The starting design is a 63-residue minibinder that lays two helices against a DUF7344 domain-containing protein from Halobacteria.

Starting binder: SLEEEDKLDRIMEKVIDELVPIYLKELKAKGIGPEEAYNITFKLIEKTLKPVVKAYEEYLKRR

Target, possibly one domain of the full protein: MVTVDRAEWDEIYAALARDERRELLRYLKDVQVAQFEEVAQHLLKRENGSAEEKFDAMRIRLHHVHLPKLVETGVLTWDSHQNLVRLTTLGSQLPDELTDPSMIPSPSAGDKKQALD

Predicted complex (target, then binder):
């Protein structure tokens, strides 16, 4: 079991305030491990359109914005050498409700009770 | 803070969303293949984002 202090909870909430990062985590909770391009393709399917140019922008956004944030929280790991994204034990223990697209996490509160509601 | 991190994310996303289509269009017009165009675009975006991130982090340190 992984324990999370208040500051770590604040980082997790910040990362999950973006719907794309919630969907990324939800995808990884389903598949456990994915290639970087599979993650980008999954996120692209949620957007309007799937043009190749939008895929290239999604890959760049995933690389520079989304994966660094989620890796920083410890919910995922990213091996850029093998191009693999993996769910961690911490990520697997987070309640599925935190990945719900309709969730609106509190951005300034370390609310460790969100999973209990 | 969540607001500060969200602002940086939004700035980075705006740079990516505005510049990537421009770079890809220009490179493809020069006859550059799609994977090479992506790789060049990736490096150009990285070079653009690096100083933005550094400046923002230094701004946060002075607070």
């Amino acid at each position: 079991m992984v324990t999370v202090d208040r500051a770590e909870w604040d980082e997790i909430y910040a990362a999950l305030a973006r719907d794309e990062r919630r969907e990324l985590l939800r995808y990884l909770k389903d598949v456990q491990v994915a290639q970087f391009e599979e993650v980008a393709q999954h996120l692209l399917k949620r957007e309007n359109g799937s043009a190749e140019e939008k895929f290239d922008a999604m890959r760049i956004r995933l690389h520079h914005v989304h994966l660094p944030k989620l890796v920083e929280t410890g919910v995922l790991t990213w091996d850029s050498h093998q191009n693999l994204v993996r769910l961690t034990t911490l990520g697997s223990q987070l309640p599925d409700e935190l990945t719900d697209p309709s969730m609106i996490p509190s951005p300034s509160a370390g609310d460790k009770k969100q999973a209990l509601d | 803070s969540l607001e500060e991190e969200d602002k940086l994310d939004r700035i980075m996303e705006k740079v990516i969303d505005e510049l990537v289509p421009i770079y890809l269009k220009e490179l493809k017009a020069k006859g550059i293949g799609p994977e090479e165009a992506y790789n060049i675009t990736f490096k150009l975006i990285e070079k653009t984002l690096k100083p933005v991130v550094k400046a923002y982090e230094e701004y946060l340190k002075r607070r």

The binder's Met12, Ile16, Val20, Tyr38, Phe42, Ile45 and Leu49 cover a helical stretch of the target that includes Ala57, Ile60, His64 and Val65. Alongside them, binder Glu5, Asp9, Glu13 and Asp17 form salt bridges with target Lys69, Arg21, Arg18 and Arg61, respectively.

Every structure and outcome here is a computational prediction, and none comes from an assay. Each round mutates the best binder so far, called the reference, and its mutations are kept only if the variant improves on that reference.

## Round 1

What happens when the binder receives p.Leu24Lys and p.Thr48Ile? The pair is predicted to strengthen binding, and both enter the reference.

Leu24 rests against target Glu53 and Asp56, whereas Lys24 forms salt bridges with target Glu52 and Asp56. Binder Glu35 also gains a bridge to target Arg59. Position 48 has no lasting target contact either way, so placing a positive charge beside acids is the likelier explanation, although the mutations are not tested apart.

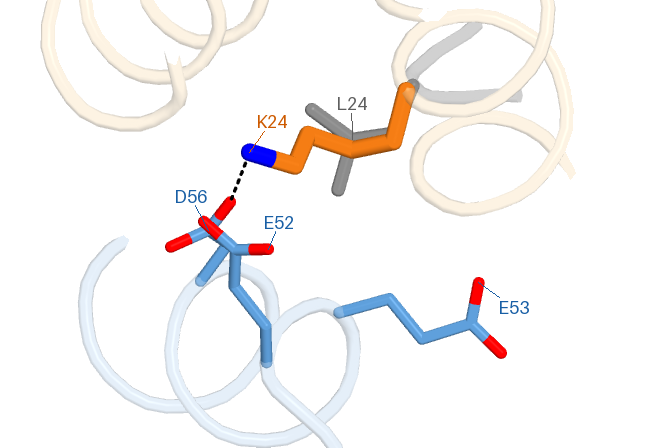
The p.Leu24Lys site, with the old side chain gray, the new one orange, and target Glu52, Glu53 and Asp56 blue. In every panel, a dashed line is a polar contact in that particular model; the discussion ignores those that don't recur across predictions.

## Round 2

How does a larger aromatic ring fare, with p.Phe42Trp? It is predicted to weaken binding sharply, so Phe42 stays.

In the reference, Phe42 lies against target His63. Tryptophan keeps that contact and also reaches target Ile60, so the contacts alone do not explain the loss. Its bulk may disturb how the helices settle together.

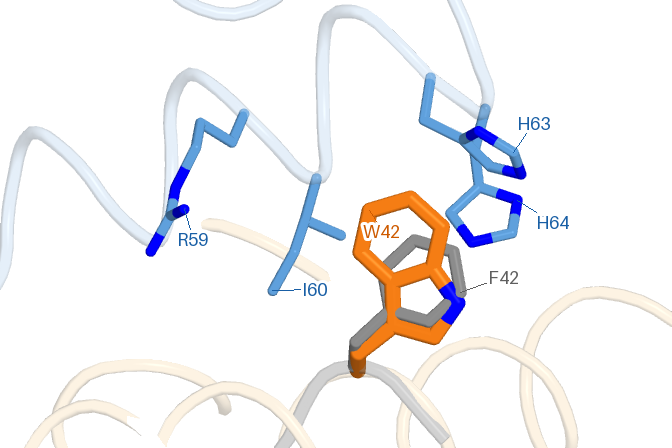
The p.Phe42Trp site beside target Arg59, Ile60, His63 and His64.

## Round 3

What follows from p.Leu2Glu, p.Met12Lys and p.Glu46Lys? Together they are expected to hurt, and none is kept.

The three positions still touch target Ala14, Val65 and His64, respectively. With the partners unchanged, the cost may lie in chemistry: two nonpolar side chains become charged and an acid becomes a base. No single mutation can be blamed.

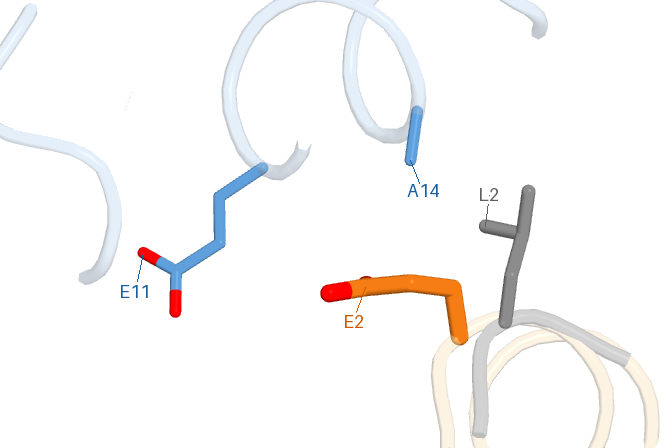
The p.Leu2Glu site near target Glu11 and Ala14, with the old binder laid onto the new pose.

## Round 4

Where do p.Asp9Gln, p.Lys24Tyr and p.Pro34Leu take the design? The combination is predicted to be very damaging, and the reference stands.

Gln9 replaces salt bridges to target Arg18 and Arg21 with a hydrogen bond to Arg21. Tyr24 lies against target Glu52 and Glu53 but cannot make lysine's bridges. Leu34 meets Glu52 more fully than proline does, yet that extra packing probably cannot repay the lost charge pairing.

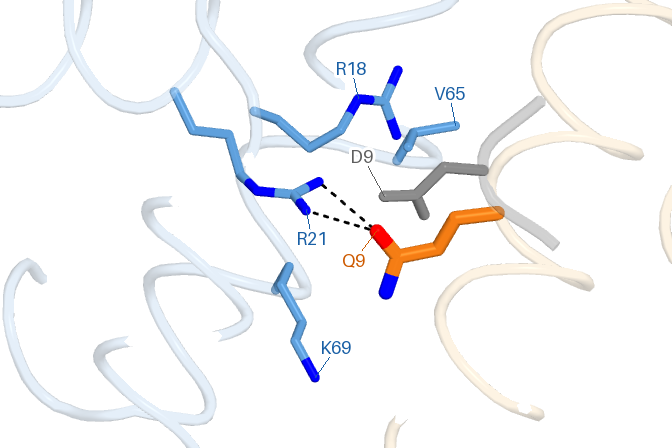
The p.Asp9Gln site among target Arg18, Arg21, Val65 and Lys69.

## Round 5

What does p.Val20Lys do? It is expected to hurt badly and is dropped.

Val20 sits against target Ala57, while the lysine variant has no reliably predicted placement on the target. A long, charged side chain probably fits poorly at this close nonpolar contact.

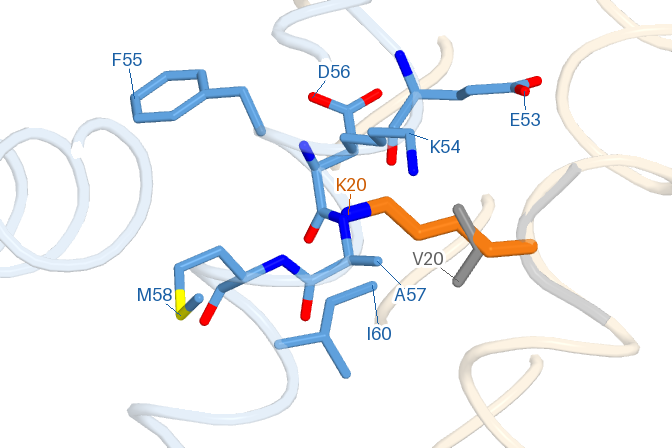
The p.Val20Lys variant laid onto the earlier pose, near target Asp56, Ala57 and Ile60.

## Round 6

How do p.Asp9Ala and p.Ile16Met act together? They are predicted to weaken binding greatly, so neither is retained.

The variant's position is uncertain, leaving only the old contacts as clues. Alanine cannot reproduce Asp9's bridges to target Arg18 and Arg21, and flexible methionine may fit target Ala57, Ile60 and Arg61 less snugly than branched isoleucine.

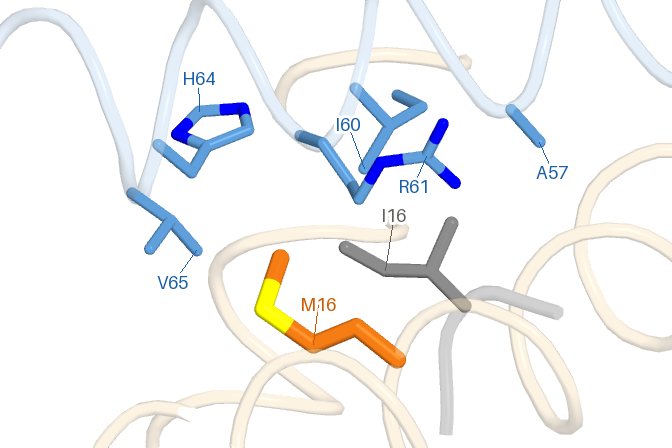
The p.Ile16Met site facing target Ala57, Ile60 and Arg61.

## Round 7

What is the effect of p.Leu49Tyr? This mutation is predicted to be severely damaging, and leucine remains.

Leu49 leans on target His64. With tyrosine, no dependable arrangement of the complex emerges, suggesting that a long, rigid ring with a polar tip is hard to accommodate here.

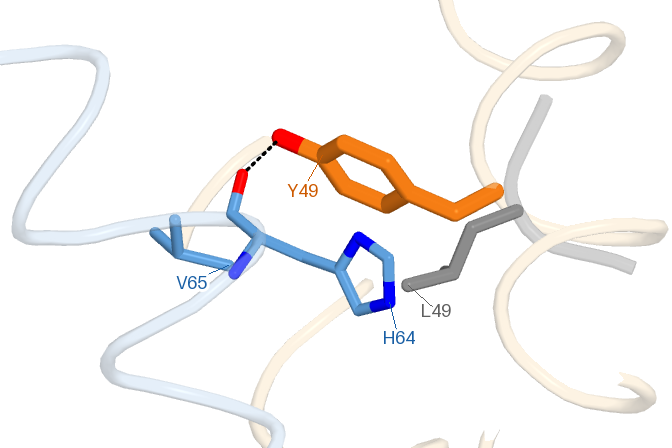
The p.Leu49Tyr site next to target His64 and Val65.

## Round 8

What comes of combining p.Leu2Ala, p.Glu5Arg and p.Glu46Gln? The set is predicted to weaken binding and is left behind.

Ala2 loses leucine's contact with target Ala14, and Arg5 only grazes target Lys69, which Glu5 pairs with. Gln46 still touches target His64. The bridges from binder Asp9 to target Arg21 and binder Glu35 to target Arg59 also disappear, so lost packing and charge pairing plausibly share the cost.

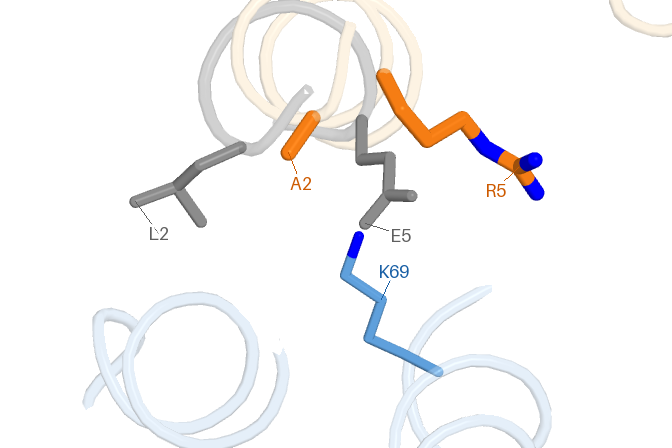
The p.Leu2Ala and p.Glu5Arg sites and target Lys69, with the old binder laid onto the new pose.

## Round 9

How does the first helix take p.Leu2Met, p.Asp6Gln and p.Val20Leu? These are expected to hurt a great deal, leaving the reference as it is.

The variant cannot be placed with confidence. In the reference, Leu2 touches target Ala14, Asp6 brushes target Arg18 and Val20 meets target Ala57. Crowding at position 20 would agree with the lysine result, but the other mutations may contribute.

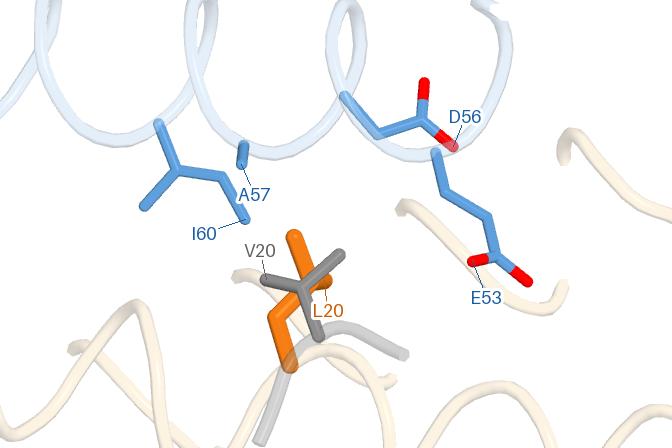
The p.Val20Leu site near target Glu53, Asp56, Ala57 and Ile60.

## Round 10

What about p.Val20Ala? It is predicted to be advantageous and joins the reference.

Alanine keeps valine's contact with target Ala57. Elsewhere, binder Glu13 gains a hydrogen bond to target His66, and binder Asp17 adds packing against target Arg61. A smaller side chain may let the helix settle closer, which also fits the losses with lysine and leucine.

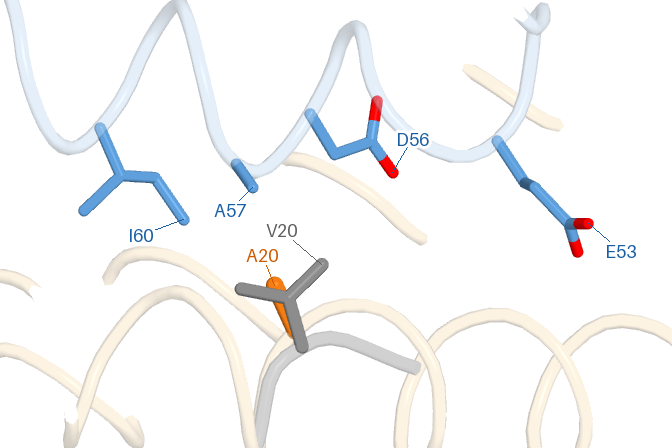
The p.Val20Ala site opposite target Glu53, Asp56, Ala57 and Ile60.

## Round 11

What do p.Arg10His and p.Tyr38Glu bring? The pair is predicted to be highly damaging and is discarded.

No trustworthy pose is found. Replacing Arg10 removes a positive charge close to target Arg18, but replacing Tyr38 removes a ring covering target Asp56, Arg59 and Ile60. Losing that cover while putting an acid near Asp56 may outweigh any relief.

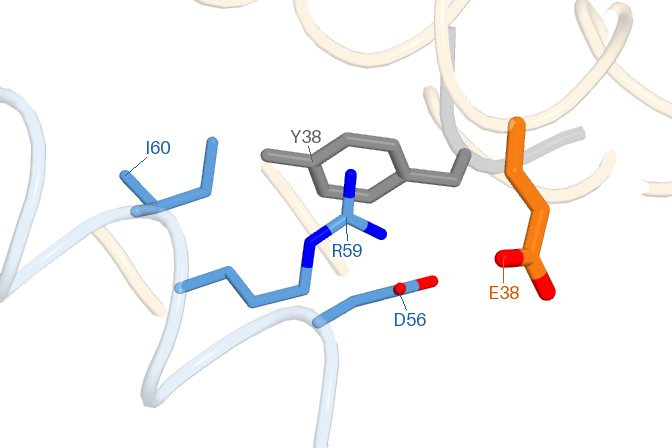
The p.Tyr38Glu site against target Asp56, Arg59 and Ile60.

## Round 12

How does p.Glu46Gln behave alone? It is predicted to weaken binding, so the reference keeps glutamate.

Both side chains rest on target His64, and the contacts offer no clear explanation. The negative charge may be useful beside histidine in this version of the binder.

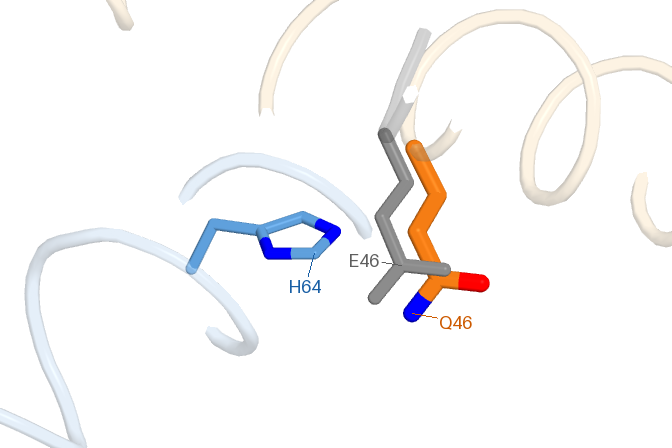
The p.Glu46Gln site beside target His64.

## Round 13

What results from two alanines, p.Asp17Ala and p.Tyr38Ala? They are expected to hurt severely, and both are dropped.

The variant has no well-defined placement. It lacks both the acid that pairs with target Arg61 and the ring that spans target Asp56, Arg59 and Ile60. Binder Tyr38 again looks important, though neither of its replacements is tested alone.

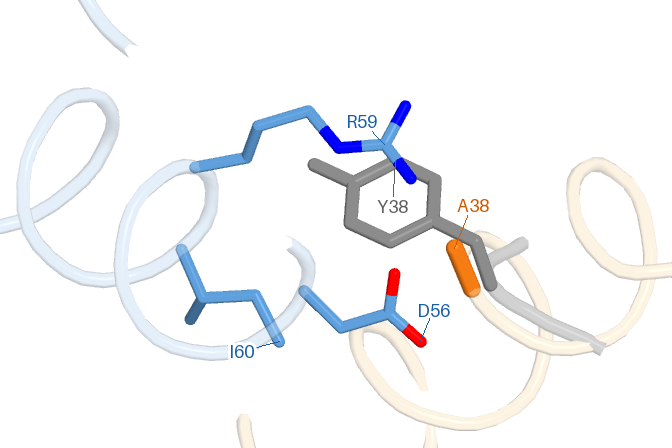
The p.Tyr38Ala site by target Asp56, Arg59 and Ile60, with the variant laid onto the earlier pose.

## Round 14

How do p.Met12Lys, p.Leu44Lys and p.Glu46Gln add up? They are predicted to be tolerated, with binding about level, and the reference is unchanged.

Lys12 keeps methionine's contact with target Val65, perhaps through its hydrocarbon stem, but loses target His64. Gln46 stays on His64, and position 44 has no stable partner before or after. Binder Leu2 gains target Asp10 and Glu11, while binder Glu13 loses its bond to target His66. These shifts may offset one another.

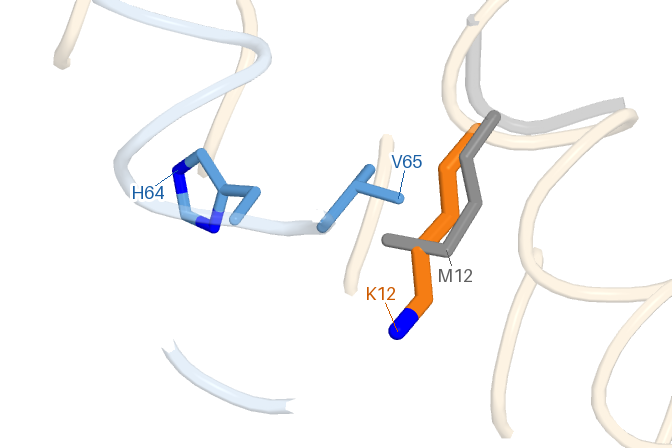
The p.Met12Lys site over target His64 and Val65.

## Round 15

What does a more hydrophobic helix do, with p.Glu3Leu, p.Asp9Ile and p.Met12Phe? The trio is predicted to weaken binding drastically and is set aside.

The resulting pose is too uncertain to read. Glu3 has no steady partner to lose, but Asp9 pairs with target Arg21, and Met12 fits against target His64 and Val65. A missing salt bridge, a stiff ring at position 12, or both could be responsible.

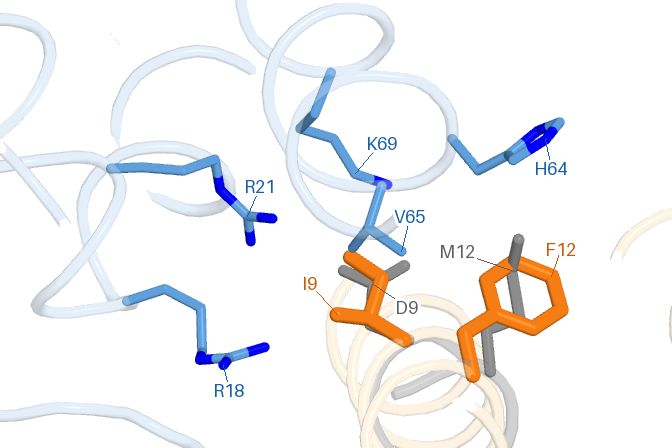
The p.Asp9Ile and p.Met12Phe sites near target Arg21, His64 and Val65, with the variant laid onto the earlier pose.

## Round 16

What happens when p.Glu35Gly removes a side chain? Predicted binding stays about the same, and Glu35 is retained.

The bridge to target Arg59 goes, as does the hydrogen bond from binder Glu13 to target His66. Neither appears essential here, perhaps because polar groups give up favorable contacts with water in order to pair.

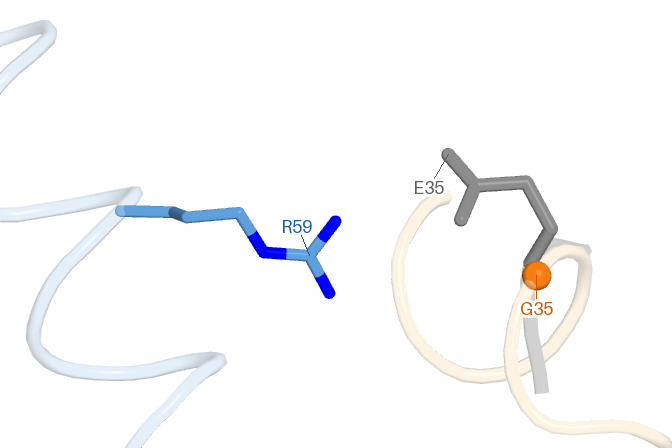
The p.Glu35Gly site near target Arg59.

## Round 17

How does the interface respond to p.Ile16Tyr, p.Phe42Ile and p.Leu49Gln? These mutations are predicted to be very damaging, and none goes forward.

No convincing complex is modelled. In the reference, Ile16 covers target Ala57, Ile60 and Arg61, Phe42 meets target His63 and His64, and Leu49 also touches His64. Changing size, shape and polarity at once probably disrupts this core.

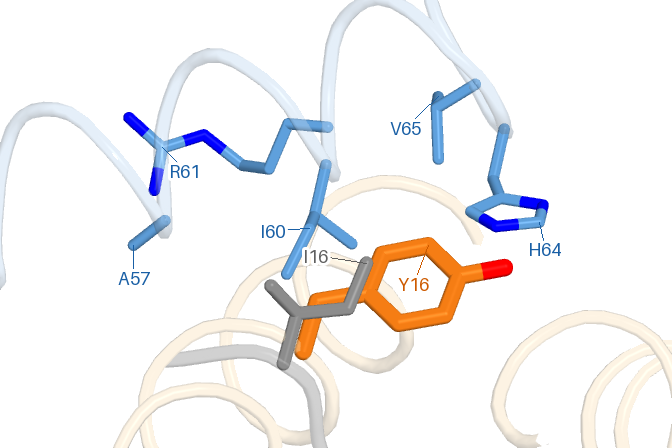
The p.Ile16Tyr site among target Ala57, Ile60, Arg61 and His64.

## Round 18

What difference do p.Asp6His and p.Lys25Tyr make? They are expected to hurt greatly, so the reference holds.

Asp6 only skims target Arg18 and Lys25 has no lasting target contact, yet the variant cannot be positioned reliably. The contacts explain little, although losing an acid near the target's arginines might matter.

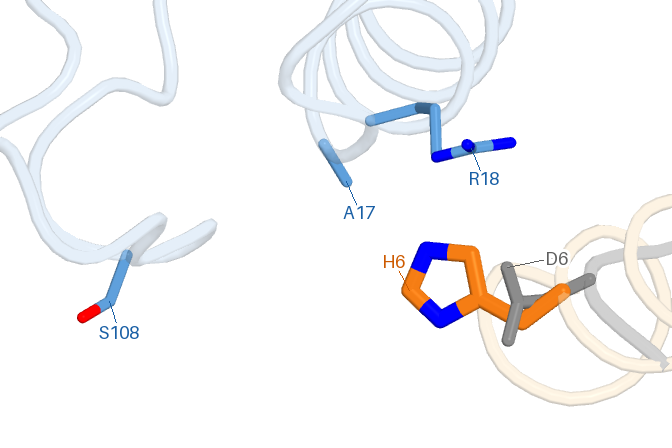
The p.Asp6His site with target Ala17, Arg18 and Ser108.

## Round 19

Where do p.Asp17Asn, p.Glu46Gln and p.Pro51Ile lead? Together they are predicted to strengthen binding, and all three enter the reference.

Asn17 still lies against target Arg61, with a hydrogen bond replacing the salt bridge. Gln46 remains on target His64, and binder Leu2 gains target Asp10. Position 51 has no steady target contact either way, but removing a proline may stabilize the second helix. Since p.Glu46Gln alone is expected to hurt, the gain probably involves one or both of its companions.

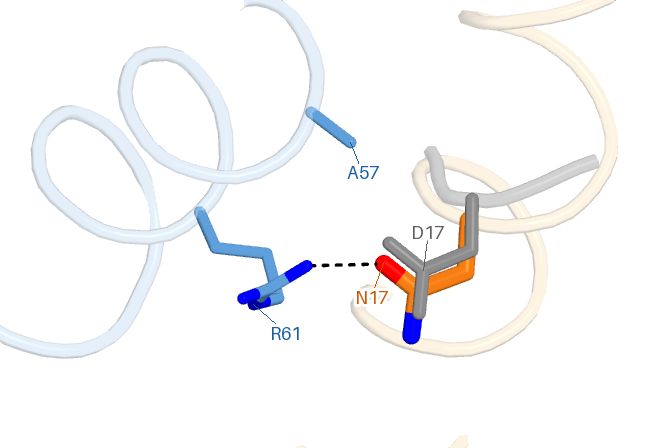
The p.Asp17Asn site beside target Ala57 and Arg61.

## The resulting design

The best design carries p.Asp17Asn, p.Val20Ala, p.Leu24Lys, p.Glu46Gln, p.Thr48Ile and p.Pro51Ile. It is predicted to bind far better than the start, with a confidently modelled interface.

Final binder: SLEEEDKLDRIMEKVINELAPIYKKELKAKGIGPEEAYNITFKLIQKILKIVVKAYEEYLKRR

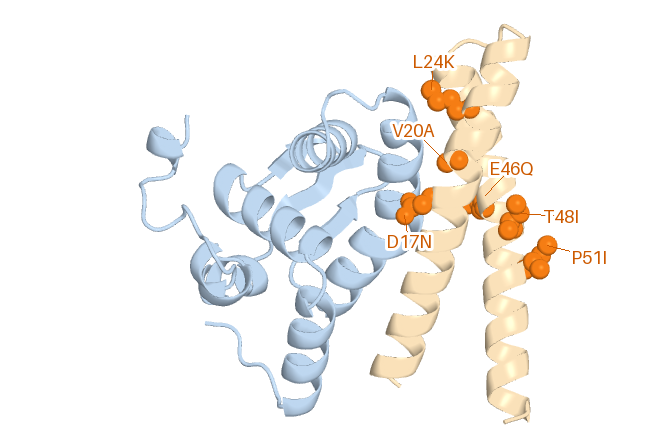
The whole final complex, with the target pale blue, the binder pale orange and side chains that differ from the start as orange spheres.

## What this target wants

The predictions favor a closely fitted, largely nonpolar core over target Ala57, Ile60, His63, His64 and Val65. The binder supplies aliphatic Ile16, Ile45 and Leu49, aromatic Tyr38 and Phe42, and a small side chain at position 20. Methionine suits position 12, though lysine is tolerated there in one combination.

Around that core, they favor complementary charges: binder acids at positions 5, 9 and 13 facing target Lys69, Arg21 and Arg18, and binder Lys24 facing target Asp56. A neutral hydrogen-bonding side chain at binder position 17 can serve target Arg61, and the bridge from binder Glu35 appears optional.

The clearest things to avoid in the binder are lysine at position 20, tryptophan at 42 and tyrosine at 49, each predicted to be severely damaging alone. Combined mutations also argue, less directly, against replacing Asp6, Asp9, Ile16 or Tyr38.